Side-chain swaps in a nanobody against a bacterial NUDIX hydrolase

A lysine on a β-strand stands out at this site on the target, a bacterial NUDIX hydrolase, offering both a charged tip and a long hydrocarbon stem. The site also takes in a helix with mixed charged and hydrophobic side chains, and a methionine and a phenylalanine from loop regions. All structures and outcomes here are predicted by a model, and none has been checked by experiment.

Target sequence: MLIRKAGAIILSSDSSDKVGLIYRTKQKDWSFPKGHIESEESSFEAMIREVVEESGLKVKLLQELPDMNYVDSQGNEVLISMYLVKSMDDNNTFGKSGDDVVEWVKIEEVSEILTYENLKKYYREILPIIFSYKSVQE

Starting nanobody: QVQLVESGGGLVQAGGSLRLSCAASRSIFSLYIIGWYRQAPGKQRELVADIVTPRYTEYADSVKGRFTIARDNAKNTAYLQMNSLKPEDTAVYYCNAEARTVDEPDLWGQGTQVTVSS

Co-folded model of the target and the binder:
Amino acid sequence: MLIRKAGAIILSSDSSDKVGLIYRTKQKDWSFPKGHIESEESSFEAMIREVVEESGLKVKLLQELPDMNYVDSQGNEVLISMYLVKSMDDNNTFGKSGDDVVEWVKIEEVSEILTYENLKKYYREILPIIFSYKSVQE
Amino acid sequence: QVQLVESGGGLVQAGGSLRLSCAASRSIFSLYIIGWYRQAPGKQRELVADIVTPRYTEYADSVKGRFTIARDNAKNTAYLQMNSLKPEDTAVYYCNAEARTVDEPDLWGQGTQVTVSS
């Protein structure tokens, strides 16, 4: 069975030098915001909704990223449409649900902090894209 | 280019209701955050309500419970239902479409006057 999800890598609002990671307090793990695409949603709309729900952040699109693809513990193929986005206000908590926490992590440190190896591998592959936005600080 | 046209403003007695409409020239709800701002004489423009996602709407504290923002995708229209109006709600109300990409400008309507008399 194919499971469709959407998620984001969120750059900080000012200098785009940090990534917003989600710490899930029950699972005690670090990941990117993501979740199921609901009926009548586009993948982009689902990403926006999941970002609001998990982090409370409003975001703007920088660019699409390569899909993340894996097989879950039940043998389902999971396809995640991924987006690189910029936070409009790093402190916004509108619409946030649950006890999960947003932590702003330097771009260079994200791979070390992410809990799961598949996320670390994905992040390393897209890191050159992220750095192209960081260099605009001048 | 998306164009925004507000309507539905006017004069109403305190305690009354008005429904503002913001008609867009094309489908916009997946491409923009649609909202209403207002500006009273001598004050800064302030957010009244917006549709951040189909499920999540944001309201200013001063209007919570009295105002409801909604959308009609078939008509490319957003609405602001304003109930229990107070004189302090008197302002020009502007429809806004906030772009979801960093390089696109936000769009504003011309505004519609709402006047609440005691």

Numbering runs sequentially along each chain and follows no antibody scheme. The lysine is target Lys58, which initially forms salt bridges with binder Asp50 and Glu58. Each mutant is made from the running best and compared with it, beginning with the starting nanobody.

The first mutant has asparagine in place of Ser30, a CDR1 residue that rests against target Glu45. It is a poorer predicted binder and is set aside. The model cannot place it reliably on the target, so there are no new contacts to explain the result.

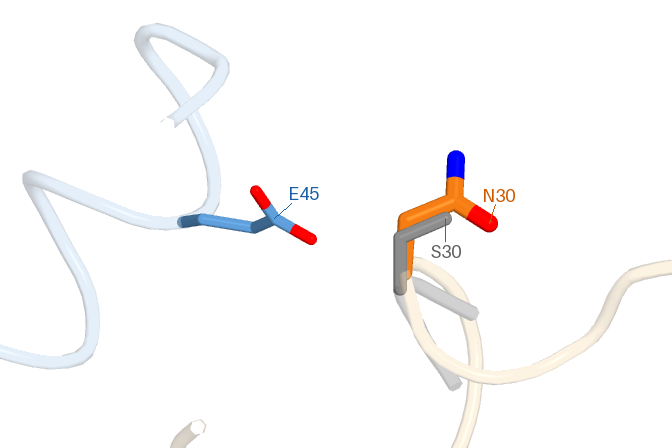
Asparagine in place of binder Ser30 near target Glu45, with the old side chain gray, the new one orange and the target blue. In every panel, a dashed line is a polar contact in that particular model; the description keeps to bonds found in a majority of the models.

In CDR2, methionine goes in place of binder Val52, which lies against target Lys58 and Phe94. The swap is predicted to diminish binding, and valine stays. No dependable pose emerges. A longer side chain may not fit the space that valine fills, but that is a guess.

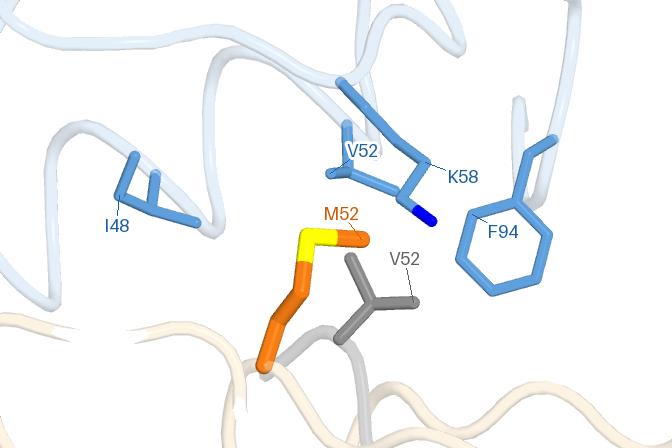
Methionine in place of binder Val52, with target Ile48, Val52, Lys58 and Phe94.

Next is tyrosine in place of Ile33, a CDR1 residue with no lasting target contact. This mutant is a better predicted binder and becomes the running best. The ring lies against target Ile48, Lys58, Val59 and Met88, and the tyrosine hydrogen-bonds to the Val59 backbone. Its reach and polar tip probably let it engage a surface that isoleucine misses, outweighing the loss of the salt bridge from binder Glu58 to target Lys58.

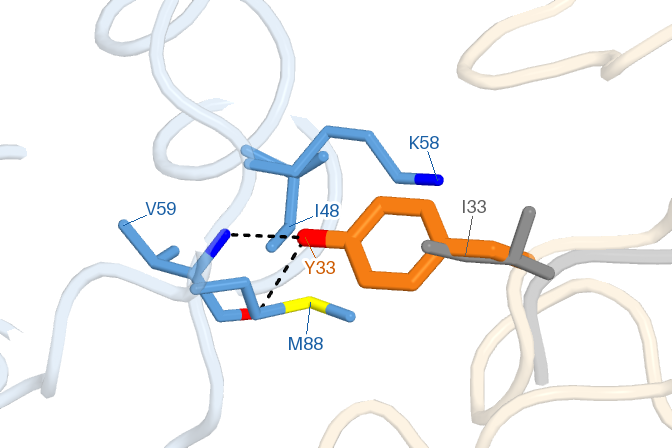
Tyrosine in place of binder Ile33, with target Ile48, Lys58, Val59 and Met88.

Arginine in place of Thr53 changes a CDR2 residue that touches target Arg49 on the helix. Predicted binding diminishes sharply, so threonine is kept. The complex has no trustworthy pose, though a long, positive side chain beside a target arginine would plausibly bring both crowding and repulsion.

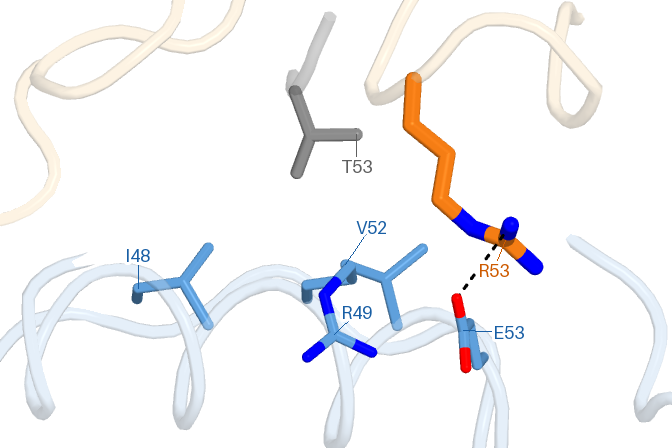
Arginine in place of binder Thr53, with target Ile48, Arg49, Val52 and Glu53.

In CDR3, glutamine goes in place of Arg100, which contacts target Phe44 and Ile48 and shares a backbone hydrogen bond with target Leu61. The swap is predicted to boost binding and is carried forward. Glutamine keeps all these contacts. Elsewhere, binder Leu31 meets target Phe44 and binder Asp50 meets target Phe94, while binder Ser30, Val52 and Tyr56 release target Glu45, Lys58 and Gly95, respectively. The likely benefit is the removal of a positive charge from a hydrophobic patch.

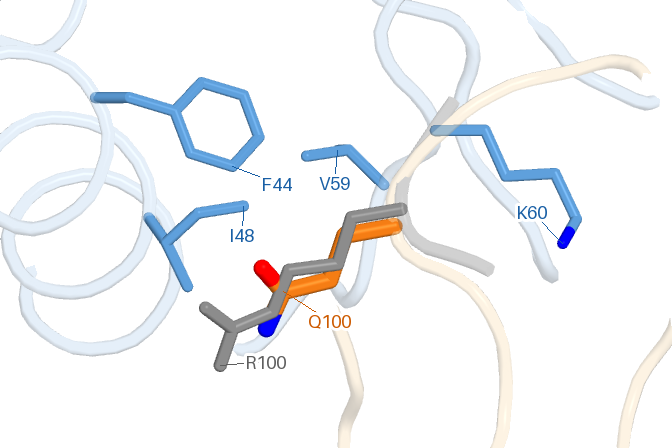
Glutamine in place of binder Arg100, with target Phe44, Ile48, Val59 and Lys60.

Isoleucine then goes in place of binder Tyr33, which at this stage touches target Ile48, Lys58 and Met88 and bonds to the Val59 backbone. The result is a far poorer predicted binder, and tyrosine stays. Isoleucine reaches target Lys58 and Met88 but loses Ile48 and the hydrogen bond. Target Lys58 trades its salt bridge with binder Glu98 for one with binder Glu58, and binder Gln100 leaves target Phe44. The tyrosine thus seems to help position its neighbours as well.

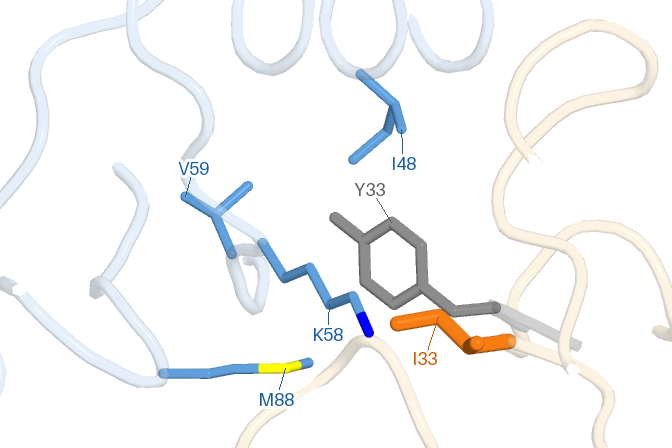
Isoleucine in place of binder Tyr33, with target Ile48, Lys58, Val59 and Met88.

A double mutant has valine in place of binder Ile51, which only grazes target Phe94, and leucine in place of binder Gln100, which sits on target Phe44 and Ile48. Together they are predicted to diminish binding greatly, and neither is kept. Leucine holds the same contacts, including the backbone bond to target Leu61, while valine makes no regular contact. Binder Leu31, Val52 and Thr101 lose target Phe44, Phe94 and Leu61, respectively, and other contacts form, including binder Leu47 with target Phe94. This suggests a less favorable seating of the nanobody, which either swap could cause.

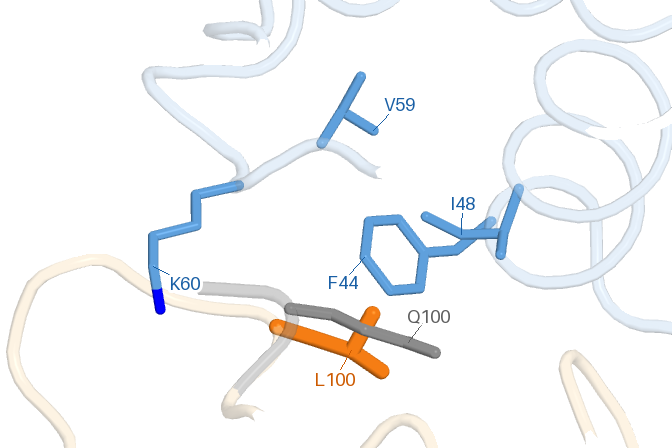
Leucine in place of binder Gln100, with target Phe44, Ile48, Val59 and Lys60.

Two CDR3 swaps come together: isoleucine in place of Thr101, which touches target Leu61, and arginine in place of Glu104, which has no consistent target partner. The pair makes a better predicted binder, and both enter the running best. Binder Ile101 still touches target Leu61, the arginine finds no steady partner, and binder Ser30 regains target Glu45. Isoleucine may suit a leucine neighbour better than polar threonine does, but the charge reversal could also act indirectly, so the credit cannot be assigned.

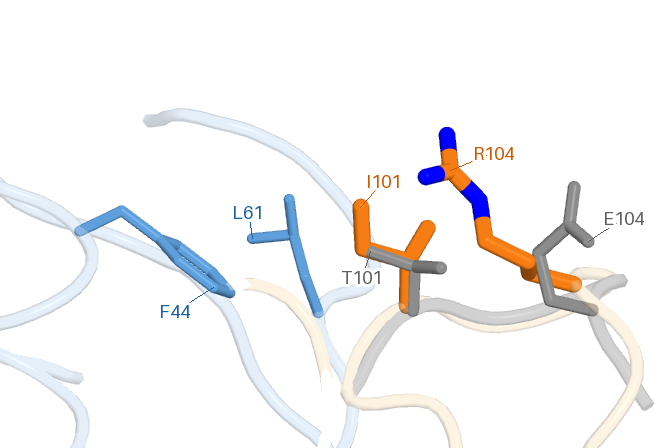
Isoleucine in place of binder Thr101 and arginine in place of binder Glu104, with target Phe44 and Leu61.

In CDR2, phenylalanine goes in place of Tyr56, which lies on target Val52 and Glu53, and alanine in place of Thr57, which brushes target Phe94. Predicted binding is about the same, and the running best stands. Phenylalanine keeps both contacts and adds target Gly95, alanine makes no lasting contact, and binder Tyr33 settles against target Val59. The ring at binder position 56 appears to do its job without the hydroxyl.

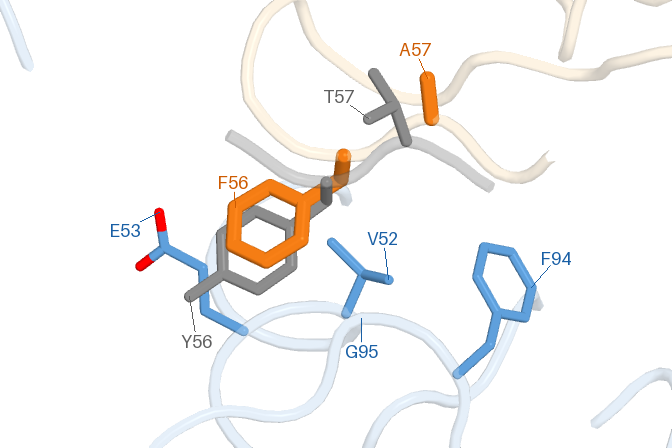
Phenylalanine in place of binder Tyr56 and alanine in place of binder Thr57, with target Val52, Glu53, Phe94 and Gly95.

Another mutant combines isoleucine in place of binder Glu58, which rests on target Phe94, with phenylalanine in place of binder Gln100, the partner of target Phe44, Ile48 and Leu61. It is a poorer predicted binder and is dropped. The isoleucine covers target Phe94 and Gly95, and the phenylalanine keeps glutamine's contacts. However, binder Ser30 and Leu31 come off the helix, and binder Thr53 moves from target Arg49 to Glu45 and Ile48. A bulky ring might displace CDR1, though the two swaps are not separated.

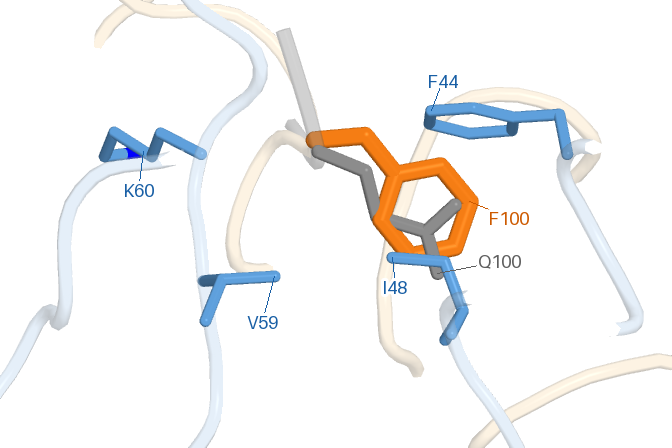
Phenylalanine in place of binder Gln100, with target Phe44, Ile48, Val59 and Lys60.

Serine in place of Asp50 changes a CDR2 residue that forms a salt bridge with target Lys58 and touches target Phe94. Predicted binding hardly moves, and aspartate remains. Serine makes only faint contact with the lysine, so this salt bridge looks dispensable. Perhaps it barely repays the cost of stripping water from its charges, or binder Glu98 is partner enough for the lysine.

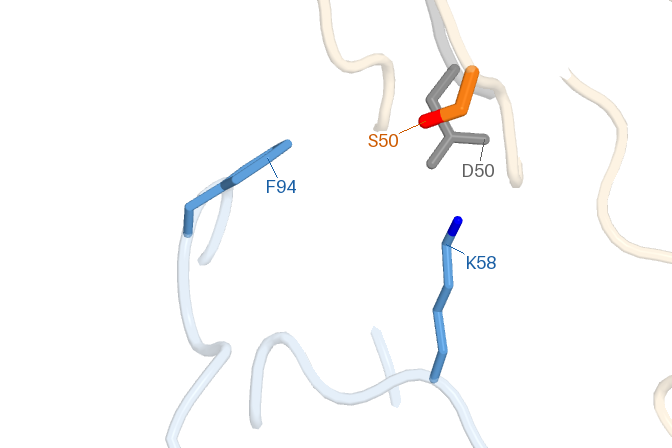
Serine in place of binder Asp50, with target Lys58 and Phe94.

Isoleucine goes in place of binder Tyr33 in the design that now carries Ile101 and Arg104. Here the tyrosine contacts target Ile48, Lys58 and Met88 and bonds to the Val59 backbone. The swap is predicted to diminish binding steeply and is discarded. Isoleucine retains only target Met88, and target Lys58 again switches from binder Glu98 to Glu58. The changes in CDR3 apparently cannot make up for the missing ring and hydrogen bond.

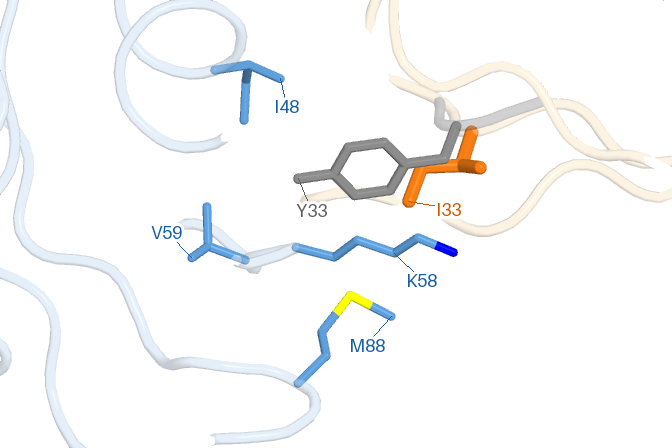
Isoleucine in place of binder Tyr33, beside target Ile48, Lys58, Val59 and Met88.

Glycine in place of Arg55, a CDR2 residue salt-bridged to target Glu53, is paired with methionine in place of binder Gln100, which contacts target Phe44, Ile48 and Leu61. This mutant is a better predicted binder and takes over as the running best. Glycine has no stable target contact, while methionine preserves the packing and the backbone bond. Binder Tyr33 gains packing with target Val59, and binder Val52 with target Lys58. Flexible, unbranched methionine may fit the hydrophobic patch more easily than leucine or phenylalanine. Alternatively, glycine may relax CDR2 or relieve repulsion from target Arg49; neither swap is tested alone.

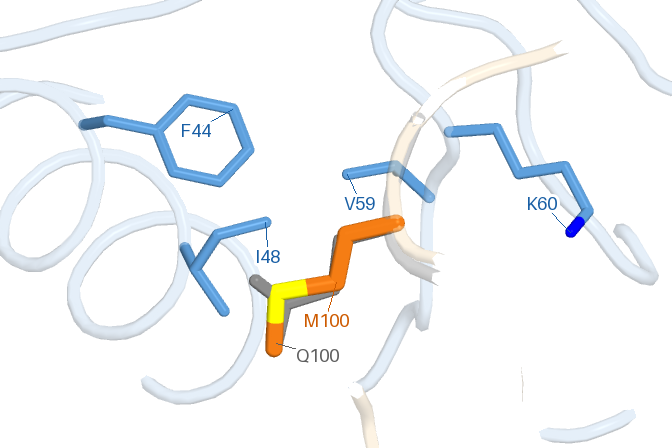
Methionine in place of binder Gln100, with target Phe44, Ile48, Val59 and Lys60.

Phenylalanine in place of binder Tyr56, now touching target Val52, Glu53 and Phe94, comes with serine in place of Ala99, a CDR3 residue with a backbone hydrogen bond to target Lys60. The pair leaves predicted binding essentially level and is not adopted. The ring keeps its partners and adds target Gly95, and serine keeps the bond. Both swaps probably spare the part of the residue that the target uses.

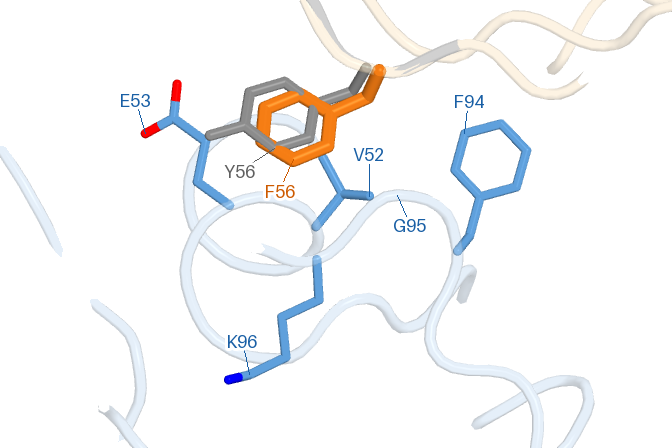
Phenylalanine in place of binder Tyr56, with target Val52, Glu53, Phe94, Gly95 and Lys96.

On its own, phenylalanine in place of binder Tyr56 removes just the hydroxyl from the ring on target Val52, Glu53 and Phe94. The mutant is a comparable predicted binder, so tyrosine stays. Those contacts all persist, supporting the idea that the ring supplies them.

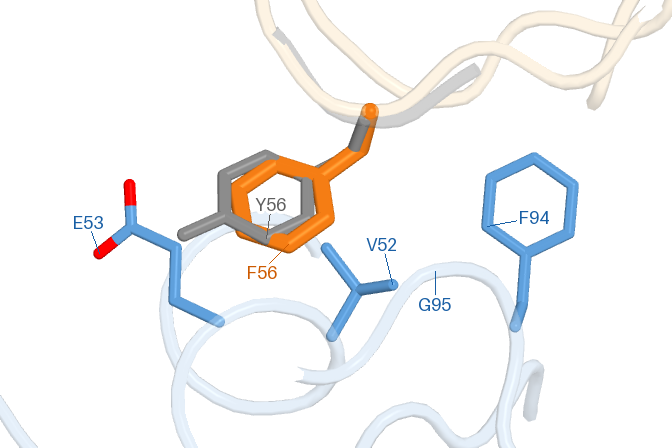
Phenylalanine in place of binder Tyr56, with target Val52, Glu53, Phe94 and Gly95.

Serine in place of binder Ala99, the backbone partner of target Lys60, is also tried singly. No real change in binding is predicted, and alanine is retained. The hydrogen bond survives, presumably because it does not depend on this small side chain, although binder Asp50 slips off target Phe94.

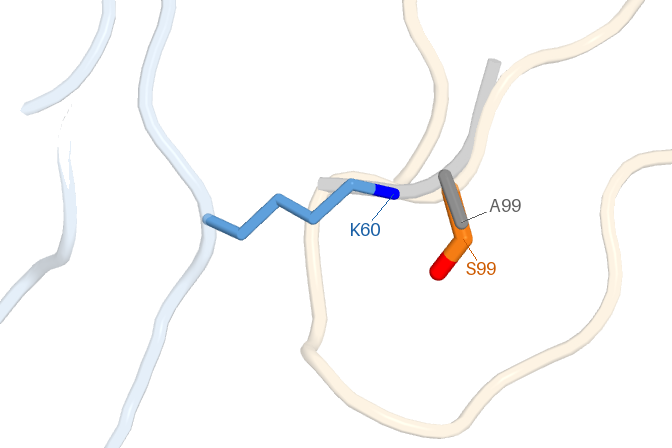
Serine in place of binder Ala99, with target Lys60.

Threonine goes in place of binder Ser30, which touches target Glu45, along with glutamine in place of binder Thr57, which skims target Phe94. The combination is predicted to diminish binding and is not kept. Both new residues make the same contacts as the old ones, so the contacts neither explain the loss nor show which swap causes it.

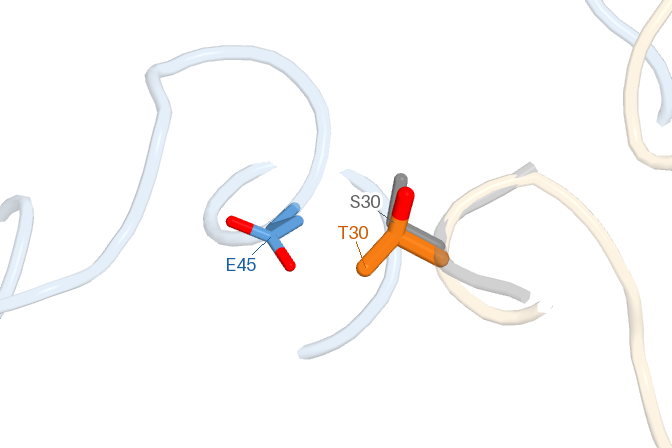
Threonine in place of binder Ser30, with target Glu45.

Asparagine in place of binder Ser30 is tried on the current running best, where the serine lies against target Glu45. Predicted binding is about unchanged, and serine stays. Asparagine keeps the contact. The same swap made the starting nanobody a poorer predicted binder, which suggests that an interface better anchored elsewhere can absorb it.

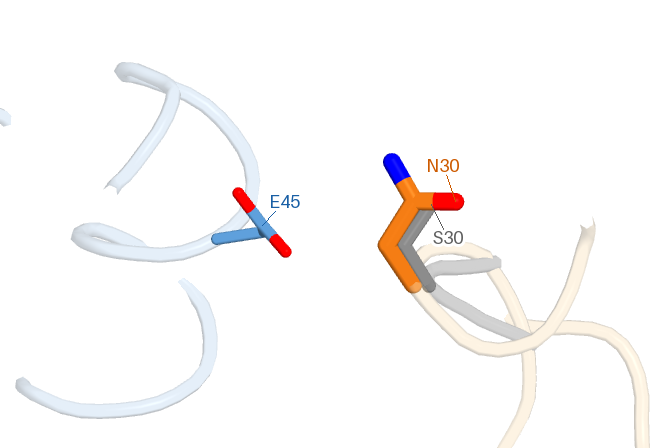
Asparagine in place of binder Ser30, with target Glu45.

The overall best design carries Tyr33, Gly55, Met100, Ile101 and Arg104. It is a far better predicted binder than the starting nanobody, and its interface is modelled with confidence.

Final nanobody: QVQLVESGGGLVQAGGSLRLSCAASRSIFSLYYIGWYRQAPGKQRELVADIVTPGYTEYADSVKGRFTIARDNAKNTAYLQMNSLKPEDTAVYYCNAEAMIVDRPDLWGQGTQVTVSS

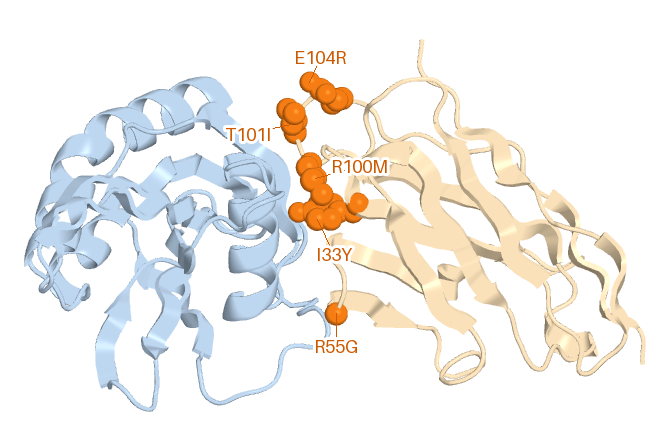
The whole final complex, with the target pale blue, the binder pale orange and the side chains that differ from the start as orange spheres.

The predictions most clearly favor tyrosine at binder position 33, where it lies against target Ile48, Lys58 and Met88 and bonds to the Val59 backbone. They also favor a CDR3 that runs along the target strand, with backbone hydrogen bonds from binder residues 99, 100 and 102 to target Lys60 and Leu61. Over target Phe44 and Ile48, binder position 100 appears to want an uncharged, flexible side chain: glutamine helps on its own, and methionine as part of a pair. Isoleucine at binder position 101, against target Leu61, likewise has support only from a pair, as do binder Gly55 and Arg104.

In CDR2, the favored design keeps compact residues at 52 and 53 and an aromatic ring at 56, where tyrosine and phenylalanine serve about equally. Individual salt bridges seem to matter less, since those from binder Asp50, Arg55 and Glu58 each disappear in a mutant with similar or better predicted binding. The predictions argue against isoleucine at binder position 33, methionine at 52 and arginine at 53 or 100, and, less certainly because they come only in double mutants, against leucine or phenylalanine at 100.